# Fitting a minibinder to a fish ERAP1-like domain

The surface covered by this binder is almost entirely helical, a stretch of aromatic and aliphatic side chains interspersed with polar and charged ones. It belongs to an ERAP1-like C-terminal domain-containing protein from teleost fish. The 90-residue minibinder lays its first helix along this surface, with further contacts from its second and fourth helices.

Target sequence: MERDFVPWESALRNLEYYIFMFDRTEVYEALQAYLKKQIQPLFQHFRTITANWTKIPPGHTDQYNQINAIRTACAMGVESCRELTKSWYRKWMDNPRHNPIHPNLKSTVYCNAIAYGDAEEWNFAWSMFKSATLASEASKLRGAMACTKKPWLLNKYLEYTLDPTKIRRQDAMSTIQYVARNVVGMPLAWNFIREKWDYIFQLYGKGSFSFSGLVSGITKRFSTEFELQELKRFYEEKRRVGFGSATLAMEQAIERTAANIKWVKENRGHVLKWLTDEAA

Starting binder: SELSFMLSLQILRAALLAVQYRFMRRNYGGGDDDDLEDNEANFAELVELLRDFRETGSPEAQRRAEDFMERHLDQPDIREMYEQFLAAIQ

In silico complex, binder last:
Amino acid sequence: MERDFVPWESALRNLEYYIFMFDRTEVYEALQAYLKKQIQPLFQHFRTITANWTKIPPGHTDQYNQINAIRTACAMGVESCRELTKSWYRKWMDNPRHNPIHPNLKSTVYCNAIAYGDAEEWNFAWSMFKSATLASEASKLRGAMACTKKPWLLNKYLEYTLDPTKIRRQDAMSTIQYVARNVVGMPLAWNFIREKWDYIFQLYGKGSFSFSGLVSGITKRFSTEFELQELKRFYEEKRRVGFGSATLAMEQAIERTAANIKWVKENRGHVLKWLTDEAA
Amino acid sequence: SELSFMLSLQILRAALLAVQYRFMRRNYGGGDDDDLEDNEANFAELVELLRDFRETGSPEAQRRAEDFMERHLDQPDIREMYEQFLAAIQ
């Protein structure tokens, strides 16, 4: 059976490295401006044909395209996108026993409503996560709670990962990675792992769990001399405890970070100018 | 619309790849300088071809972009972009 594949998802993934290199710099605002201009008509198109998301588009490809358009538009600062996700999520909060959000849009609406909301949205997601009876719903909520931009909620969520009455042991490392994928969460996840490494390694280091994904996920954005020195220091400090399956990932992260520093330094200004000119 | 947005993603990727190949040529070039310089130039040209197609929508601009990518399918990034491009225009 041949699968229909959405080329936008692939094209967006091709830009991921550059987003990670720039999303903590002023270049990101220029990137947002460039893509915001291009996504707005498409976002509005899907909003219109779905009657403000009360239904889904016909056809499998357009269903994926709608999801990607919402995710992109909200991330790039289309305010009507952020407002509409919060509005749908508010309807659910006002009547928790009836989730009015279409199943296709749950992950996207949850994440964006939490990202652009506050503690009320996060606490509601936590309550729904604790009471969820379907694994797929629990998984969507667990991922969405990492979308918050509130550092104190991200720190709280990180602490929860090591409490098995809150986050199952099998879900602990992936939840930390979700926090690390969030640009606000990345330094918090890094601090957390460094502080707790001996404990985490004692709990999980004897099992079959691979730490390489955790290391590579946390260090994807590393592109400053300070981060390189922190990474080298961590590598030396924890040599006796070890890294288990992540030893190669640590060495690769050091090499990659050194290269990223040079790349960003040499090219940041040119990329900023190019994006600014293209967005004008 | 959908095509215009896909082209905008590809234009951005091509521009960044041109920057990447310029960076590699300046910092790691040695035995493969001609290949790195060729890739830098090719991605810079692809930016212009895709921009022209996005702006005009003309069959001629489409054909020029297709012909260019078809001549460079030995480059893996261009091959991937060509596949995405074809999927987007159907």

Every structure and outcome here is a computational prediction, and none comes from an experiment. Each variant is built on the best design so far and compared with it. Substitutions always refer to the binder.

## The first helix, from its tip to its middle

Problem: What does E2L/F5M do? Binder E2 rests against target W8 and L42, near the like-charged D62, while binder F5 nestles among target W8, Q38, I39, L42 and T72.

Solution: The modelled interaction gets much weaker, and the pair is dropped. L2 reaches only target L42, and M5 loses I39 and T72. Methionine may fill this pocket less well than a ring, though either substitution could be responsible.

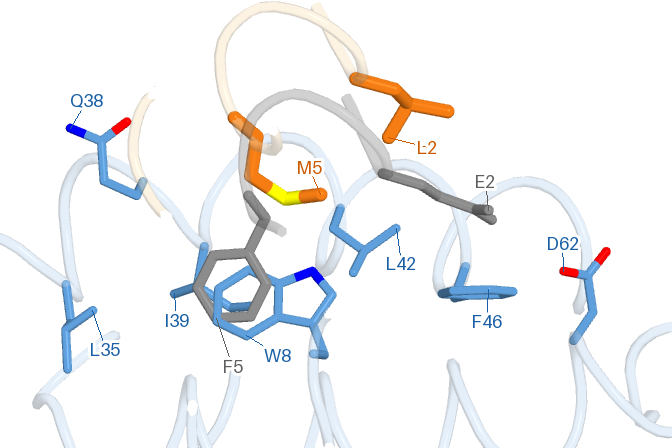
E2L/F5M near target W8, Q38, I39, L42 and D62, with old side chains gray, new ones orange and target residues blue. Throughout, dashed lines are the polar contacts of just the one model drawn; the description keeps to bonds found in a majority of the models.

Problem: Binder L17 only grazes target Y18. How does L17V fare?

Solution: Predicted binding is essentially unchanged, so leucine stays. V17 also just brushes Y18, suggesting a peripheral position.

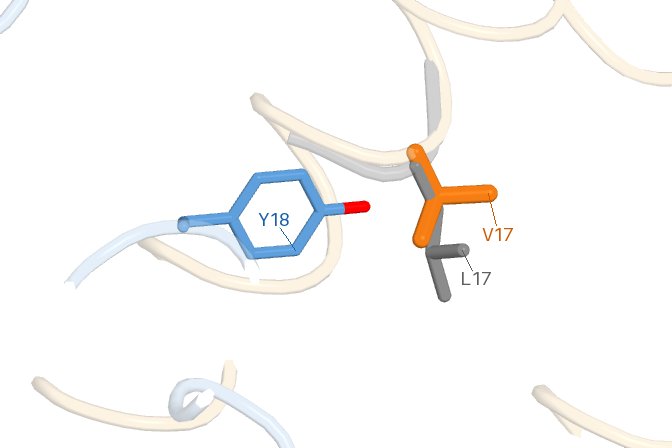
L17V beside target Y18.

Problem: Binder R13 lies against target N14 and hydrogen-bonds to it. What happens with R13Y?

Solution: This substitution is expected to enhance affinity and is carried forward. Y13 gives up the hydrogen bond but contacts target N14, L15 and Y18, while binder L12 gains target L275. An aromatic ring probably suits this partly hydrophobic patch better than a flexible, charged chain.

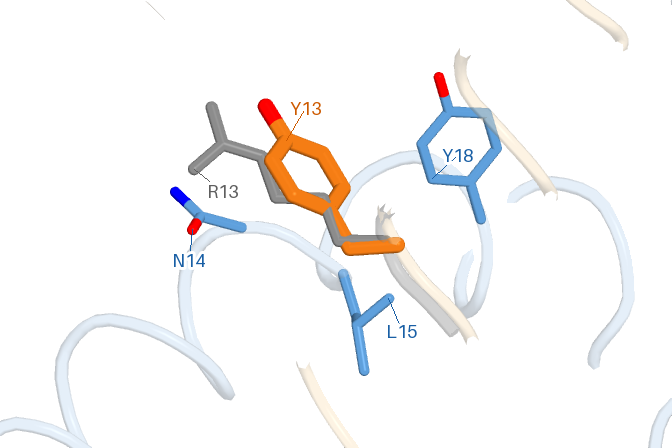
R13Y with target N14, L15 and Y18.

## The fourth helix and its neighbors

Problem: Binder A88 now touches target P7. Does A88Q change anything?

Solution: It is predicted to be tolerated without benefit and is set aside. Q88 meets the same proline, so its extra length apparently adds little.

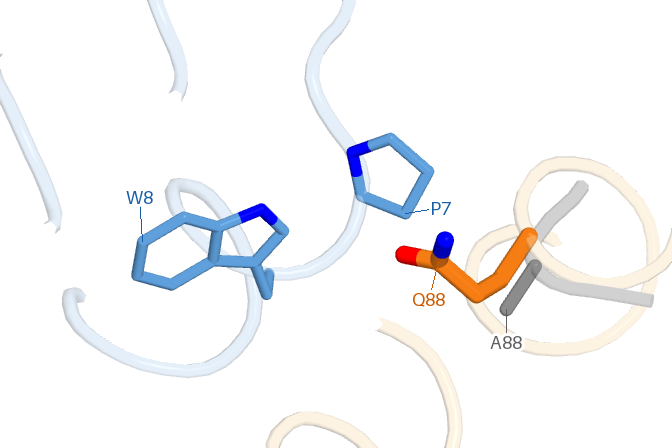
A88Q near target P7 and W8.

Problem: Binder Q10 and E83 make only glancing contact with target A11 and F5, respectively. What comes of Q10K/E83F?

Solution: The variant is predicted to bind more weakly and is not kept. K10 contacts target A11 and hydrogen-bonds to N14, but F83 finds no steady partner. Binder Q84 loses its hold on target S10 and A11, and binder L12 loses target L275. These losses may outweigh the new bond, though neither substitution is tested alone.

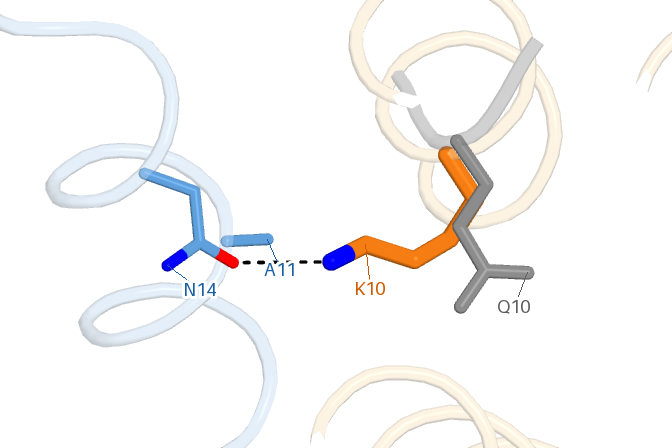
Q10K with target A11 and N14.

## Along the length of the first helix

Problem: In the best design so far, binder E2 hydrogen-bonds to target W8 and N65 and touches W8 and L42. What if it is shortened by E2D?

Solution: Expected affinity holds steady, and glutamate remains. D2 retains only the L42 contact, so those hydrogen bonds seem to contribute little.

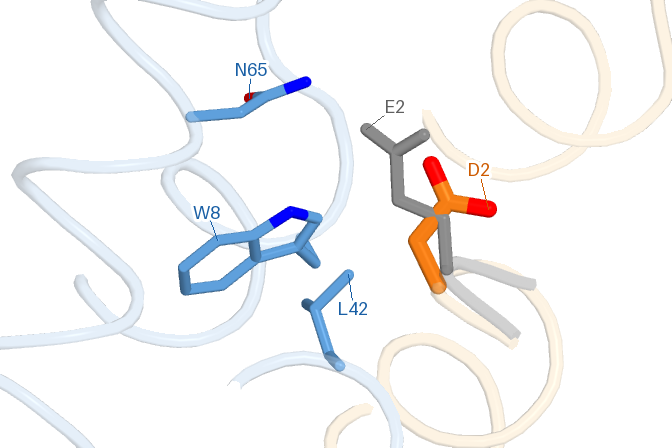
E2D near target W8, L42 and N65.

Problem: At the helix's far end, binder N27 hydrogen-bonds to target K262 and E266. How does N27H compare?

Solution: The modelled interaction is about as strong as before, and asparagine stays. H27 loses K262 but bonds to and leans on E266, apparently an even trade.

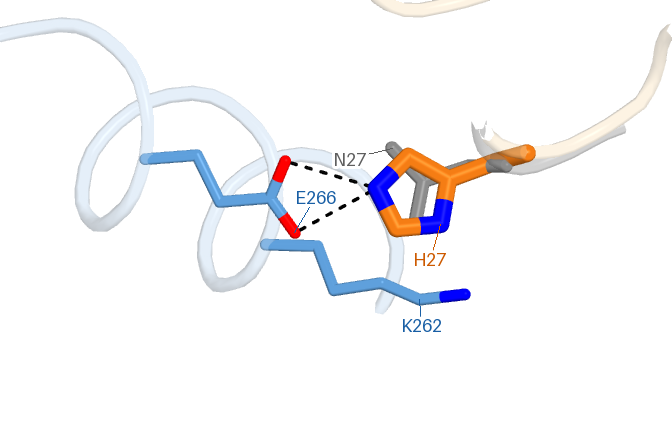
N27H with target K262 and E266.

Problem: Binder L12 sits among target L15, Y34, W274 and L275. What is the effect of L12E?

Solution: It is predicted to be severely damaging and is discarded. E12 has the same neighbors, but the likely cost is burying a carboxylate, stripped of water, among largely hydrophobic side chains. Binder L9 also loses target L15 and L35.

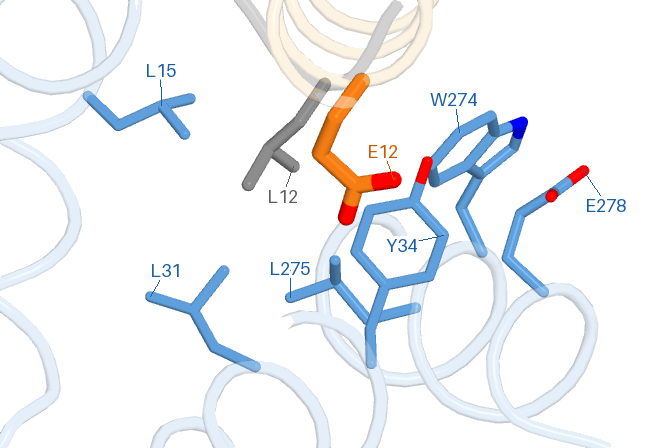
L12E among target L15, Y34, W274 and L275.

Problem: Binder F5 contacts target W8, Q38, I39 and T72, while binder A87 meets the target's own F5 and P7. What does F5A/A87I do?

Solution: The pair is expected to reduce affinity and is left behind. I87 keeps alanine's partners, whereas A5 reaches only target W8. An underfilled pocket is a plausible cause, although A87I may contribute.

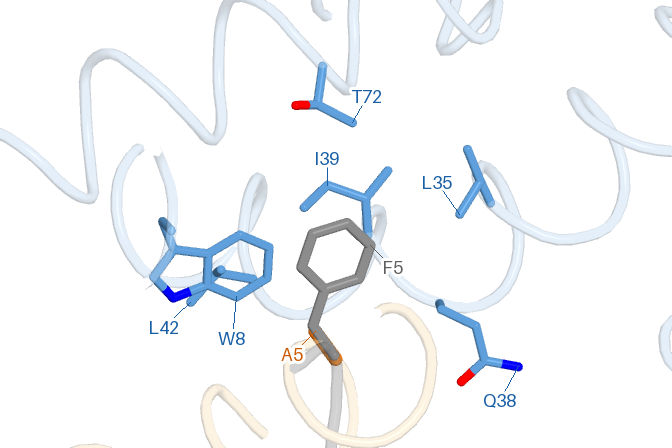
F5A with target W8, Q38, I39 and T72.

Problem: F5R/N27S alters that same pocket residue along with the binder's link to target K262 and E266. How does the design respond?

Solution: Predicted binding becomes far weaker, and the variant is dropped. The model cannot place the binder reliably, so its contacts cannot be read. A charge in the largely hydrophobic pocket is a reasonable suspect, but serine's part is unknown.

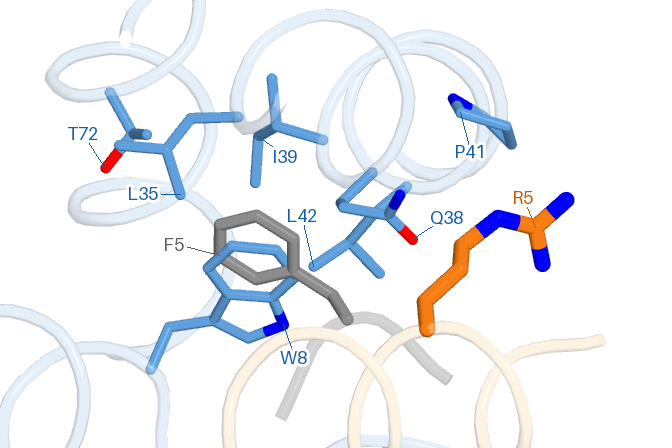
F5R near target W8, Q38, I39 and L42.

Problem: Binder A15 touches target W274, and binder A88 touches target P7. What follows from A15F/A88Q?

Solution: The combination is predicted to be advantageous and becomes the best design so far. F15 spreads across target H270, V271 and W274, while Q88 stays against P7. Since A88Q alone makes little difference, the gain probably comes from the ring covering surface that alanine cannot reach.

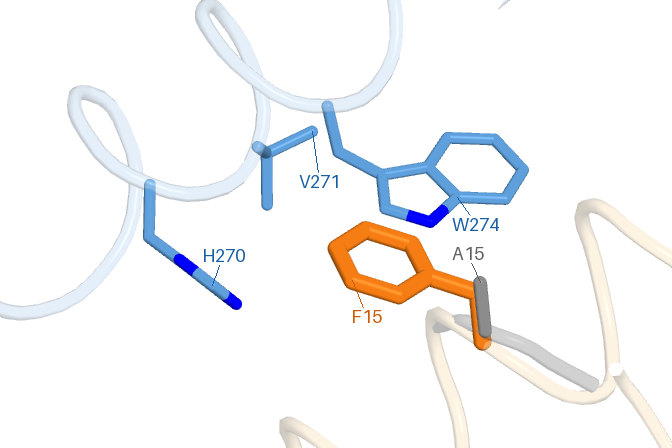
A15F with target H270, V271 and W274.

## Around target N14, N267, Y34 and W8

Problem: Binder E80, on the fourth helix, hydrogen-bonds to target N14. What happens when E80Q removes its charge?

Solution: Predicted affinity hardly moves, so glutamate is retained. Q80 bonds to N14 too, suggesting that the charge is dispensable.

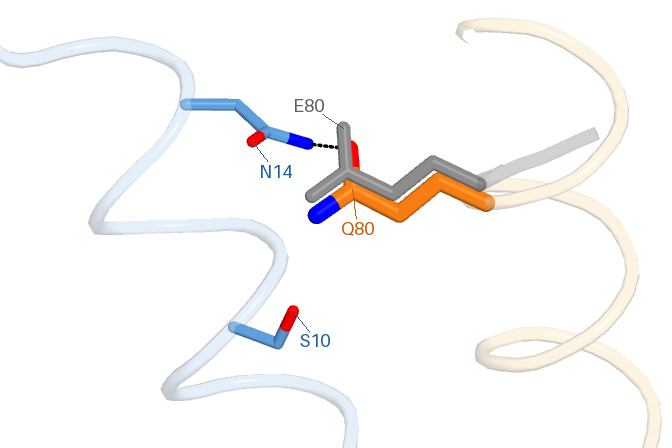
E80Q beside target S10 and N14.

Problem: Binder V19 rests on target N267, and binder E80 bonds to target N14. What does V19A/E80Q bring?

Solution: The pair is predicted to be neutral and is not adopted. A19 touches target W263 instead, and Q80 preserves the N14 bond. Valine's extra bulk seems unnecessary here.

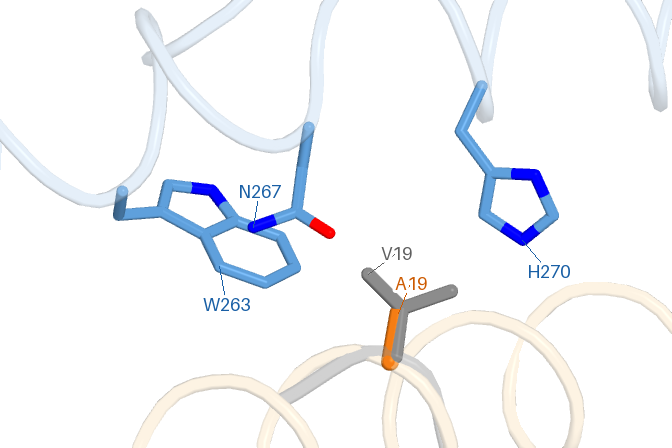
V19A near target W263, N267 and H270.

Problem: Binder S8 contacts and hydrogen-bonds to target Y34 and Q38, while binder E66, on the third helix, has no lasting target contact. How does S8G/E66M fare?

Solution: The modelled interaction stays level, and neither substitution is kept. G8 retains only the backbone bond to Y34, and M66 remains uninvolved. Binder R54 trades its salt bridge with target E278 for a hydrogen bond to Q38, which may compensate.

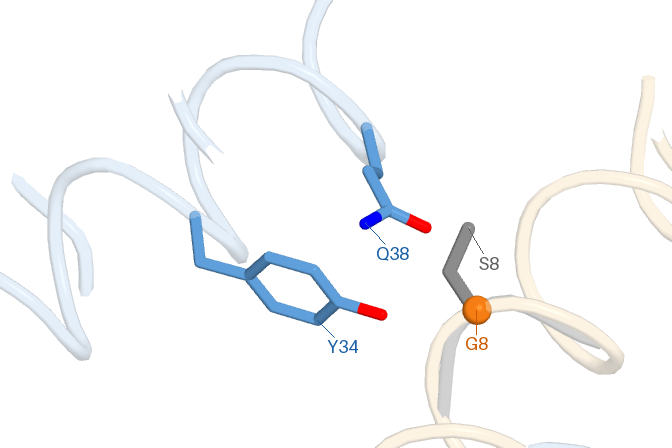
S8G with target Y34 and Q38.

Problem: Binder M6 lies against target W8. What is the result of M6Y?

Solution: No real change in affinity is expected, and methionine stays. Y6 adds contact with target P7, but binder E80 and Q84 lose their bonds to target N14 and S10, respectively, perhaps cancelling any gain.

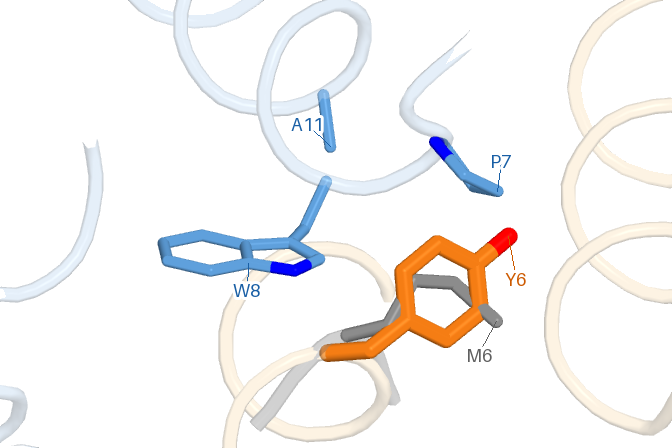
M6Y near target P7, W8 and A11.

## The whole interface

The best design overall carries R13Y/A15F/A88Q. It is predicted to bind much more tightly than the starting design, and its interface is modelled with confidence.

Final binder: SELSFMLSLQILYAFLLAVQYRFMRRNYGGGDDDDLEDNEANFAELVELLRDFRETGSPEAQRRAEDFMERHLDQPDIREMYEQFLAQIQ

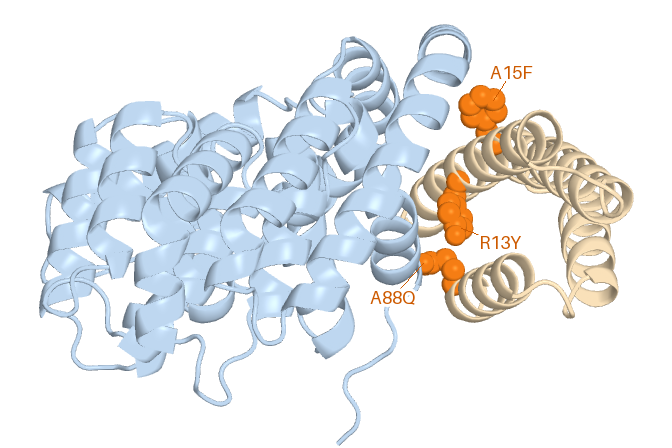
The final complex, with the target pale blue, the binder pale orange and side chains that differ from the start shown as orange spheres.

The predictions favor a hydrophobic and aromatic face on the binder's first helix. That means leucine at position 12 among target L15, Y34, W274 and L275, tyrosine at 13 against target N14, L15 and Y18, and phenylalanine at 15 over target H270, V271 and W274. Phenylalanine also looks worth keeping at 5, in the pocket by target W8 and I39, although its replacements are only tested in pairs. Binder L9, L16 and F23 extend this face but are never varied.

Polar side chains complete the modelled interface, with binder N27 meeting target K262 and E266, binder E80 and Q84 meeting target N14, and binder R51 and R54 meeting target E278. Positions 2, 27 and 80 accept other polar residues with little predicted effect. The predictions argue against burying a charge at 12, probably against shrinking or charging position 5, and against adding a hydrogen bond at the expense of neighboring contacts.